Nanobody mutations against a DjlA N-terminal domain-containing protein

The target is a co-chaperone DjlA N-terminal domain-containing protein from Oceanospirillaceae.

Target sequence: MAFFSKVKEAAQQFKEAVTTEVSKFKNKEFLDGAMAICAWVAAADGDISSEEKSKMAGYVKQSDALKVFDQNKVIERFNYFAEKFEFDASIGKGEALQAIERAVEKNPSCSRILVQVGIAIGKADGDFDANEKKVISDVCIALGLTASEFDI

Starting nanobody, numbered sequentially along the chain: QVQLQESGGGLVQPGGSLRLSCAASGDGFSRYTIGWYRQAPGHQRELVAVKPRLGNPRYTESVKGRFTISRDNARKMVYLQMNSLKPEDTAVYYCNALLLALIGRELRVLNYWGQGTQVTVSS

Predicted starting complex, target first:
Amino acid sequence: MAFFSKVKEAAQQFKEAVTTEVSKFKNKEFLDGAMAICAWVAAADGDISSEEKSKMAGYVKQSDALKVFDQNKVIERFNYFAEKFEFDASIGKGEALQAIERAVEKNPSCSRILVQVGIAIGKADGDFDANEKKVISDVCIALGLTASEFDI
Amino acid sequence: QVQLQESGGGLVQPGGSLRLSCAASGDGFSRYTIGWYRQAPGHQRELVAVKPRLGNPRYTESVKGRFTISRDNARKMVYLQMNSLKPEDTAVYYCNALLLALIGRELRVLNYWGQGTQVTVSS
């Protein structure tokens, strides 16, 4: 009983810490970078189906980490990037990298939080697979971070 | 592609200082994450310092407060100022340039290394 309560409490405290850090970057560039990563994770196997897009949009809408933003805007930006990936994976990746770089250019200290948002969203369906981990690894490389700095 | 050449290594007494330089040539230097790594005999190459294109430099714990990485994109130069040197800092130091690039339709990791420069801190 106490052990399982501590595990649930630790998971909640992690979500609260990520939410607090995200609120420090309440701006459109950060939102775009975060939504671009979420869309990229949704398209981790190189494609995104209408079902995967709808599933990930549901996770994004319910994310405690993103509740500092207007939820309609969050879904709008997620769908923008998801549609780019759906149209062409290489175009989606190019636009996502640009959005991530703009967010870090605006606020260089947000690079770690962008990665943590992607990890949190990738774990939302209970399975953080190798393709999703590769997306996070690529984002880390783009930001000059190392995947080993994170619990993945 | 980027080519890297280190200089500034040498022999120094404990407590001394050295400044390593890395001259880069080729296109796109300003887009790369730049780093310094070191390798002592019998050890794996380890990160010393990294400077992303955007963001703050990061250092391995053993050099924090003693080493400073900097970059000059206009001159295509990377520097490592090493102060309060210790015998444990003895190693070959390598300059590194790393970029995730979308080439054609594929993401590729572009990863370039210099030839290395020897730093020896003799007790």

All structures here are computed, and each mutation's effect comes from comparing predicted interfaces rather than from measurement.

Problem: With the starting nanobody as the baseline, what do P52W, R105H and L107N do together?

Solution: The calculation strongly disfavors them. In the baseline, CDR2's Pro52 rests on target Gly144, while in CDR3 Arg105 forms a salt bridge with target Asp88 and Leu107 lies against target Trp40 and Lys93. The mutant has no reliable pose. Tryptophan may crowd the site and asparagine may weaken the packing, but their effects cannot be separated.

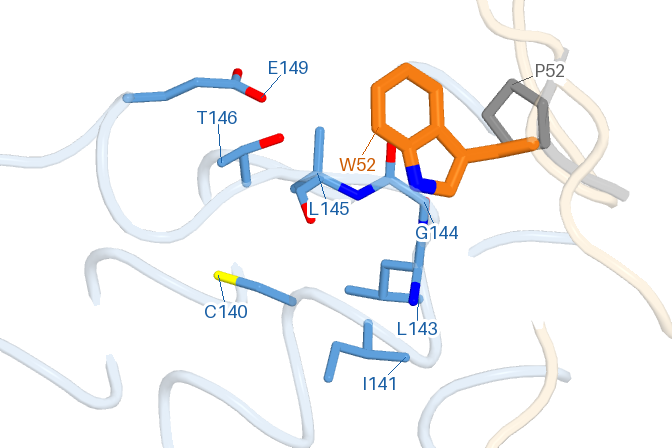
P52W overlaid on the baseline pose near target Leu143 and Gly144, with the old side chain gray, the new one orange and target residues blue. In every panel, a dashed line is a polar contact in that particular model; the discussion ignores those that don't recur across predictions.

Problem: How does T33N, in CDR1, fare?

Solution: It is favored and becomes the baseline. Thr33 only rests against target Gly144. Asn33 keeps that contact and adds hydrogen bonds to the backbone of target Ile141 and Ala142. These bonds probably outweigh the packing lost between Pro52 and target Gly144, and between Leu100 and target Ile141.

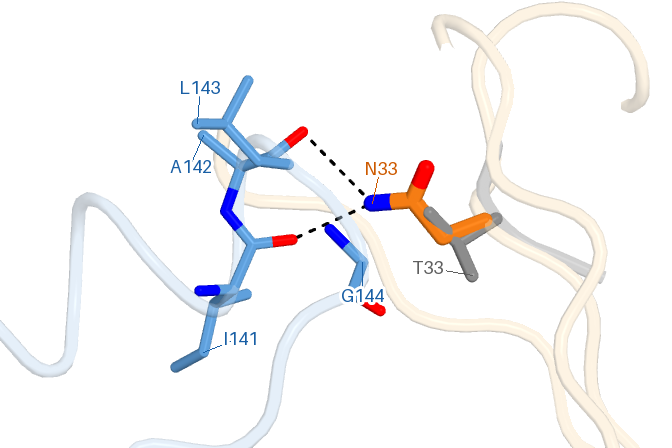
T33N beside target Ile141, Ala142 and Gly144.

Problem: What follows from R105G?

Solution: The calculation is indifferent, so the baseline stays. Arg105 pairs with target Asp88 and both hydrogen-bonds to and packs against target Ser90. Glycine only grazes that serine, while Leu107 gains contact with target Asp138. The salt bridge seems dispensable, perhaps because water competes for these charges.

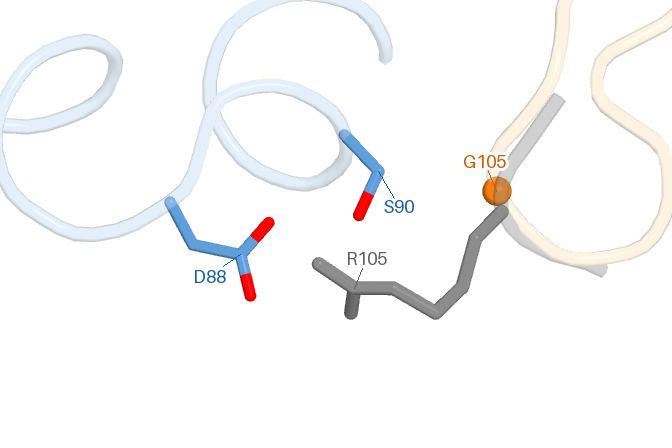
R105G with target Asp88 and Ser90.

Problem: What is the effect of N56L, P57E and R58S in CDR2?

Solution: The calculation favors the trio, and all three are carried forward. Leu56 settles against target Pro108 and Ser109, which asparagine hardly reaches, and Val50 gains contact with target Gly144. Position 57 has no lasting contact either way. Ser58 merely brushes target Arg112, giving up arginine's hydrogen bond to the target's Gly144 backbone, packing on Leu145 and salt bridge with Glu149. Better nonpolar packing may explain the gain, though no mutation is isolated.

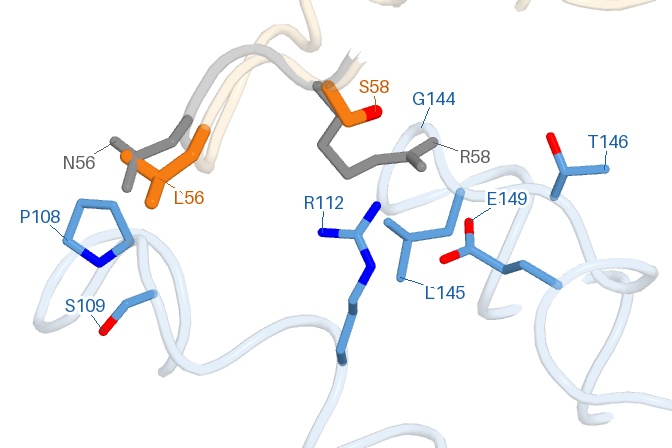
N56L and R58S near target Pro108, Ser109, Arg112 and Glu149.

Problem: How does a mutant with N33Q, L100Y and R105N compare?

Solution: It is heavily disfavored. With no dependable pose, its new contacts are unknown. It alters Asn33's bonding group, Arg105's charge and CDR3's Leu100, which lies against target Leu97, Asp138 and Ala142. Since Arg105 can be removed without cost, the larger side chains at 33 and 100 are likelier causes.

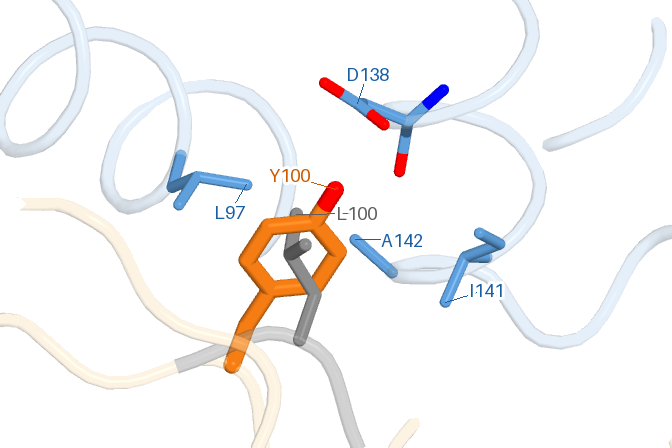
L100Y with target Leu97, Asp138, Ile141 and Ala142.

Problem: What about P52L, L98M and R105K?

Solution: This set is strongly disfavored by the calculation, which cannot place the mutant with confidence. In the baseline, Pro52 skims target Leu143 and Gly144, Leu98 in CDR3 rests on target Ile141, and Arg105 pairs with target Asp88. The changes at 98 and 105 are chemically mild, so suspicion falls on losing proline, which may shape CDR2.

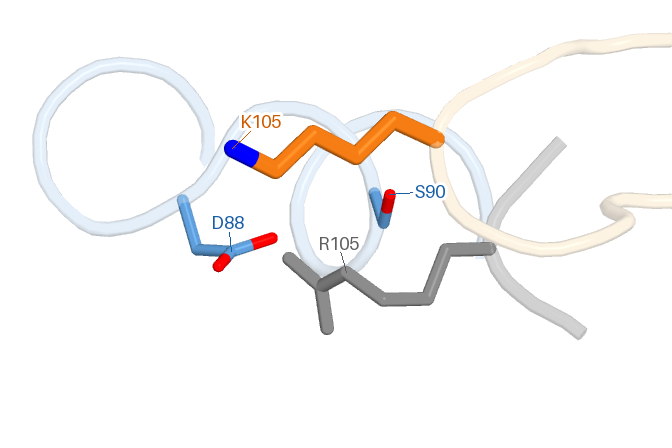
R105K beside target Asp88 and Ser90.

Problem: How do the CDR2 mutations R53H, L54F and L56I perform?

Solution: They are neither favored nor disfavored, and are not kept. His53 loses arginine's salt bridge with target Glu101. Phe54 covers target Glu101, Val104 and Glu105 as leucine does, and Ile56 stays on target Pro108 and Ser109. The preserved packing may matter more than the charge pair.

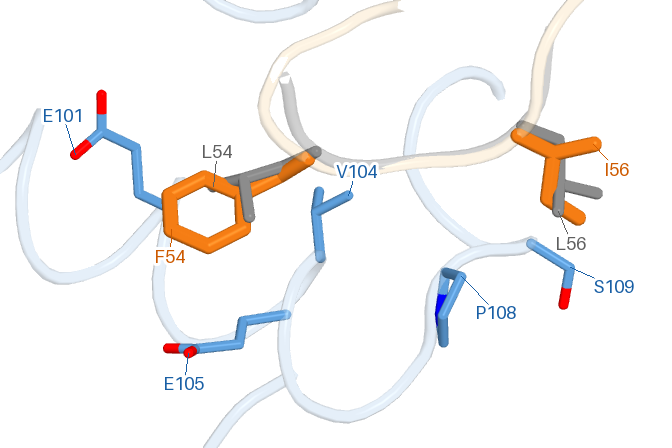
L54F and L56I along target Glu101, Val104, Glu105, Pro108 and Ser109.

Problem: What does N33R do?

Solution: This single mutation is sharply disfavored. Arg33 still touches target Gly144 but loses both of asparagine's hydrogen bonds to the target backbone. Val50, Leu54 and Leu100 also lose contact with target Gly144, Val104 and Leu97, respectively. Arginine is probably too long to bond here without shifting its neighbors.

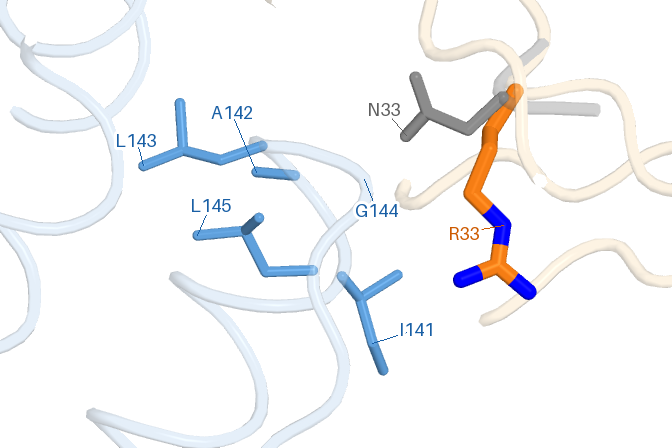
N33R near target Ile141, Ala142 and Gly144.

Problem: What results from combining G55Q, L98M and L107A?

Solution: The calculation disfavors the combination. Where Gly55 in CDR2 makes only glancing contacts, glutamine packs against target Pro108 and hydrogen-bonds to target Ser111 and the target's Leu143 backbone. Met98 stays on target Ile141, and Pro52 and Leu102 gain packing. However, Ala107 gives up leucine's hold on target Trp40 and Lys93, and Val50, Leu54 and Leu56 each lose a contact. The new bonds apparently cannot offset these losses.

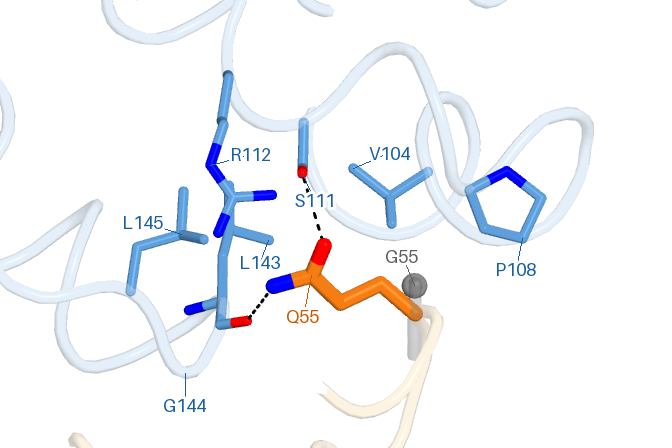
G55Q among target Pro108, Ser111 and Leu143.

Problem: How does R105G fare on the present baseline?

Solution: It again makes little difference and is not adopted. Glycine loses arginine's salt bridge with target Asp88 but hydrogen-bonds to target Ser90 through backbone, further suggesting that the side chain is optional.

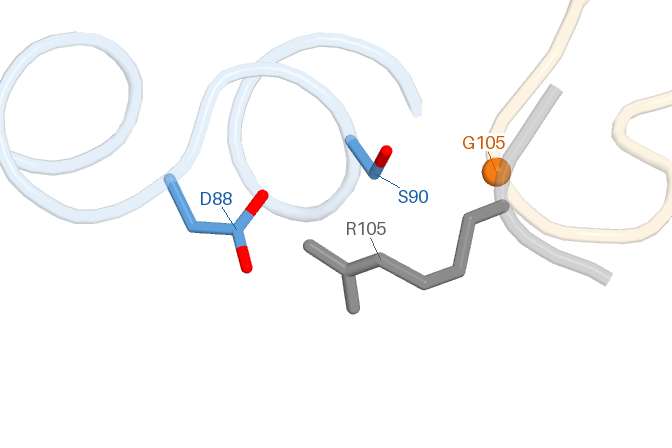
R105G next to target Asp88 and Ser90.

Problem: What is the outcome of L107V?

Solution: The calculation shows no clear preference, so leucine stays. Valine still packs against target Lys93 but no longer against target Trp40. A smaller nonpolar side chain appears sufficient.

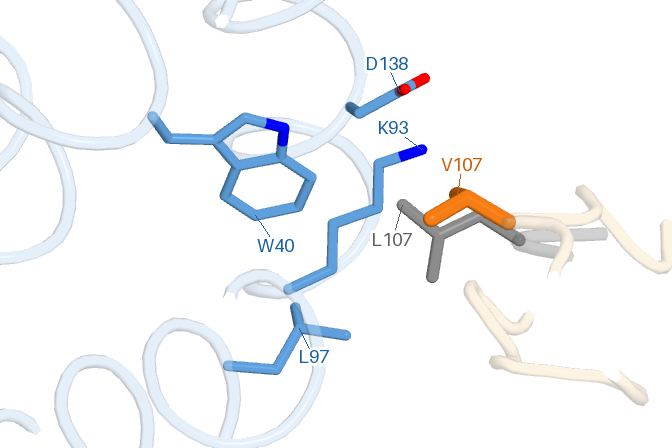
L107V with target Trp40 and Lys93.

Problem: How do L99I, L100Y and R105A behave in CDR3?

Solution: They are strongly disfavored. Ile99 loses leucine's faint contact with target Ile141. Tyr100 keeps target Leu97 and Ala142, leaves target Asp138 and hydrogen-bonds to target Glu101. Ala105 loses the salt bridge but stays on target Ser90 and makes a backbone hydrogen bond with target Lys93. Although Leu102 and Leu107 gain packing, Asn33 loses its bond to target Ala142, and both it and Val50 leave target Gly144. Tyrosine's bulk may be displacing this anchor.

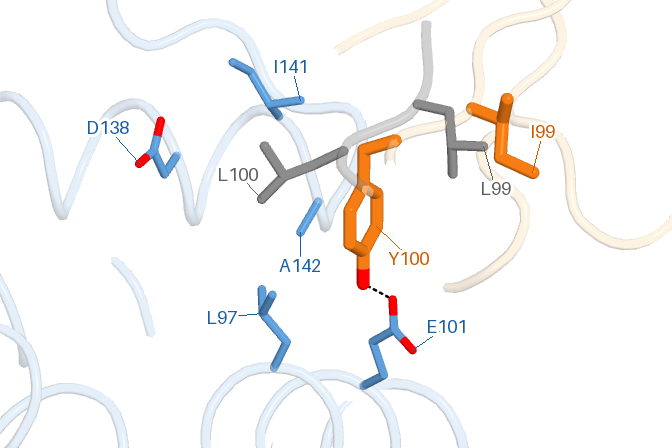
L100Y and L99I near target Leu97, Glu101, Ile141 and Ala142.

Problem: What happens with I34V, L98K and L99R?

Solution: The mutant is favored by the calculation and becomes the baseline. Position 34 in CDR1 has no stable target contact before or after. Lys98 lies on target Ile141 as leucine does, presumably through its hydrocarbon stem, and Arg99, like Leu99, only grazes it. The contacts do not explain the gain.

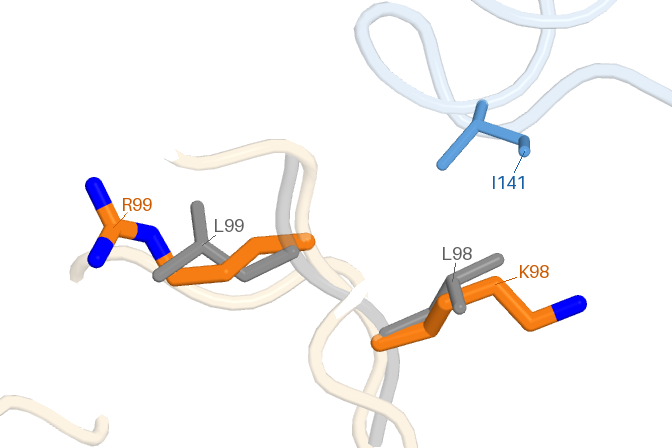
L98K and L99R beside target Ile141.

Problem: What does L54F do alone?

Solution: Its effect is neutral, and leucine is retained. Both side chains cover target Glu101, Val104 and Glu105, so this surface seems to accept either shape. A new backbone hydrogen bond between Leu56 and target Pro108 brings no evident benefit.

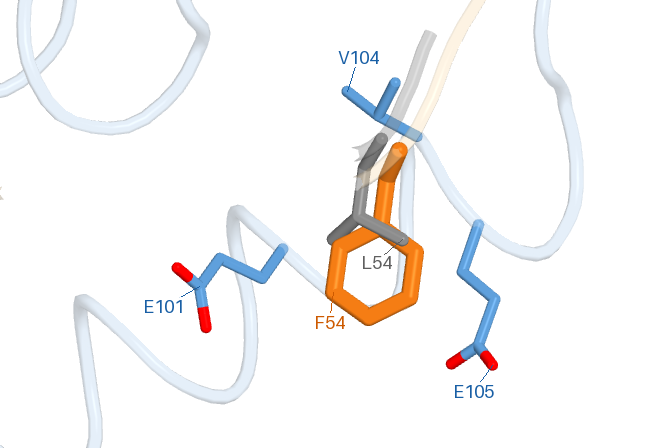
L54F against target Glu101, Val104 and Glu105.

Problem: How does the mutant carrying N33S, P52E and G55E compare?

Solution: The calculation weighs heavily against it and finds no trustworthy pose. Serine may be too short to reproduce Asn33's hydrogen bonds. The glutamates add charge where Pro52 skims target Leu143 and Gly144, and Gly55 skims target Val104 and Pro108, all nonpolar residues. Any of the three could be responsible.

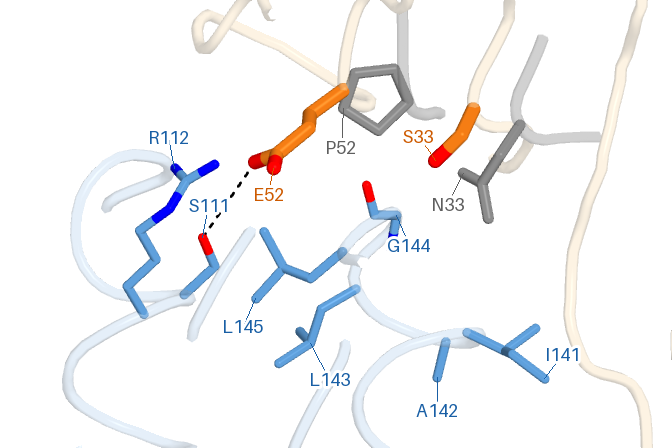
P52E and N33S near target Ile141, Ala142, Leu143 and Gly144.

Problem: What do R99S, L100E and L107I do together?

Solution: They are greatly disfavored. Ser99, like arginine, just brushes target Ile141. Glu100 loses leucine's contact with target Leu97 and sits close to target Asp138, where like charges probably repel. Ile107 keeps target Trp40 but trades target Lys93 for Asp138. Arg105 switches its salt bridge from target Asp88 to Asp47, and Val109 leaves target Ile141, suggesting that CDR3 shifts.

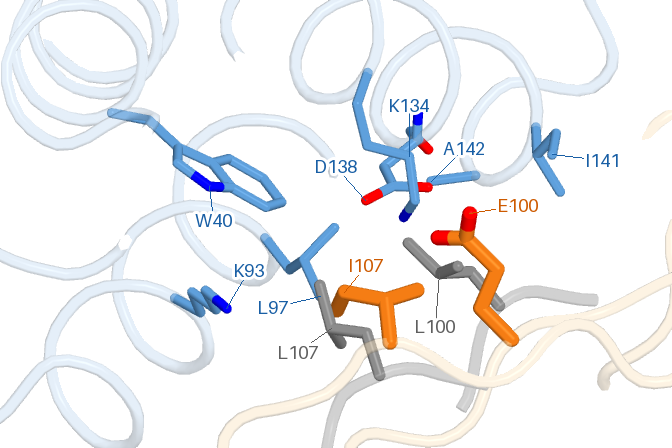
L100E and L107I with target Trp40, Lys93, Leu97 and Asp138.

The best design overall carries T33N, I34V, N56L, P57E, R58S, L98K and L99R. The calculation strongly favors it over the start and models its interface with confidence.

Final sequence: QVQLQESGGGLVQPGGSLRLSCAASGDGFSRYNVGWYRQAPGHQRELVAVKPRLGLESYTESVKGRFTISRDNARKMVYLQMNSLKPEDTAVYYCNAKRLALIGRELRVLNYWGQGTQVTVSS

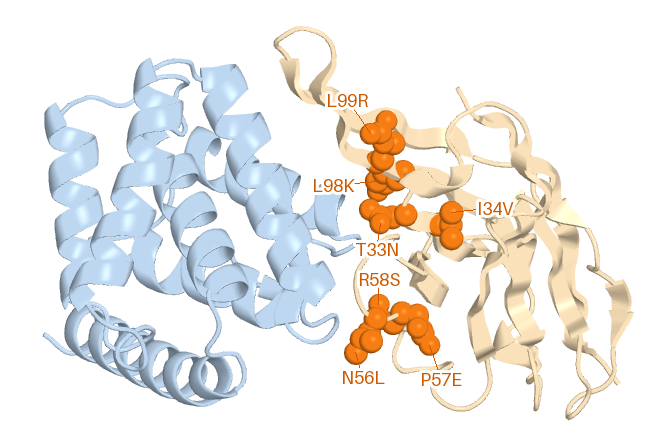
The final complex, with the target pale blue, the binder pale orange and side chains that differ from the start as orange spheres.

The predictions favor a compact amide at binder position 33, where asparagine bonds to the backbone of target Ile141 and Ala142. They also favor nonpolar packing: leucine or phenylalanine at 54 on target Val104, leucine or isoleucine at 56 on target Pro108, leucine at 100 between target Leu97 and Ala142, and leucine or valine at 107 on target Lys93. Lys98 and Val109 cover target Ile141. The salt bridges from Arg53, Arg58 and Arg105 appear less important.

The clearest thing to avoid is arginine at 33. Replacing Pro52, or putting tyrosine or glutamate at 100, also accompanies large predicted losses, though only in combination with other mutations.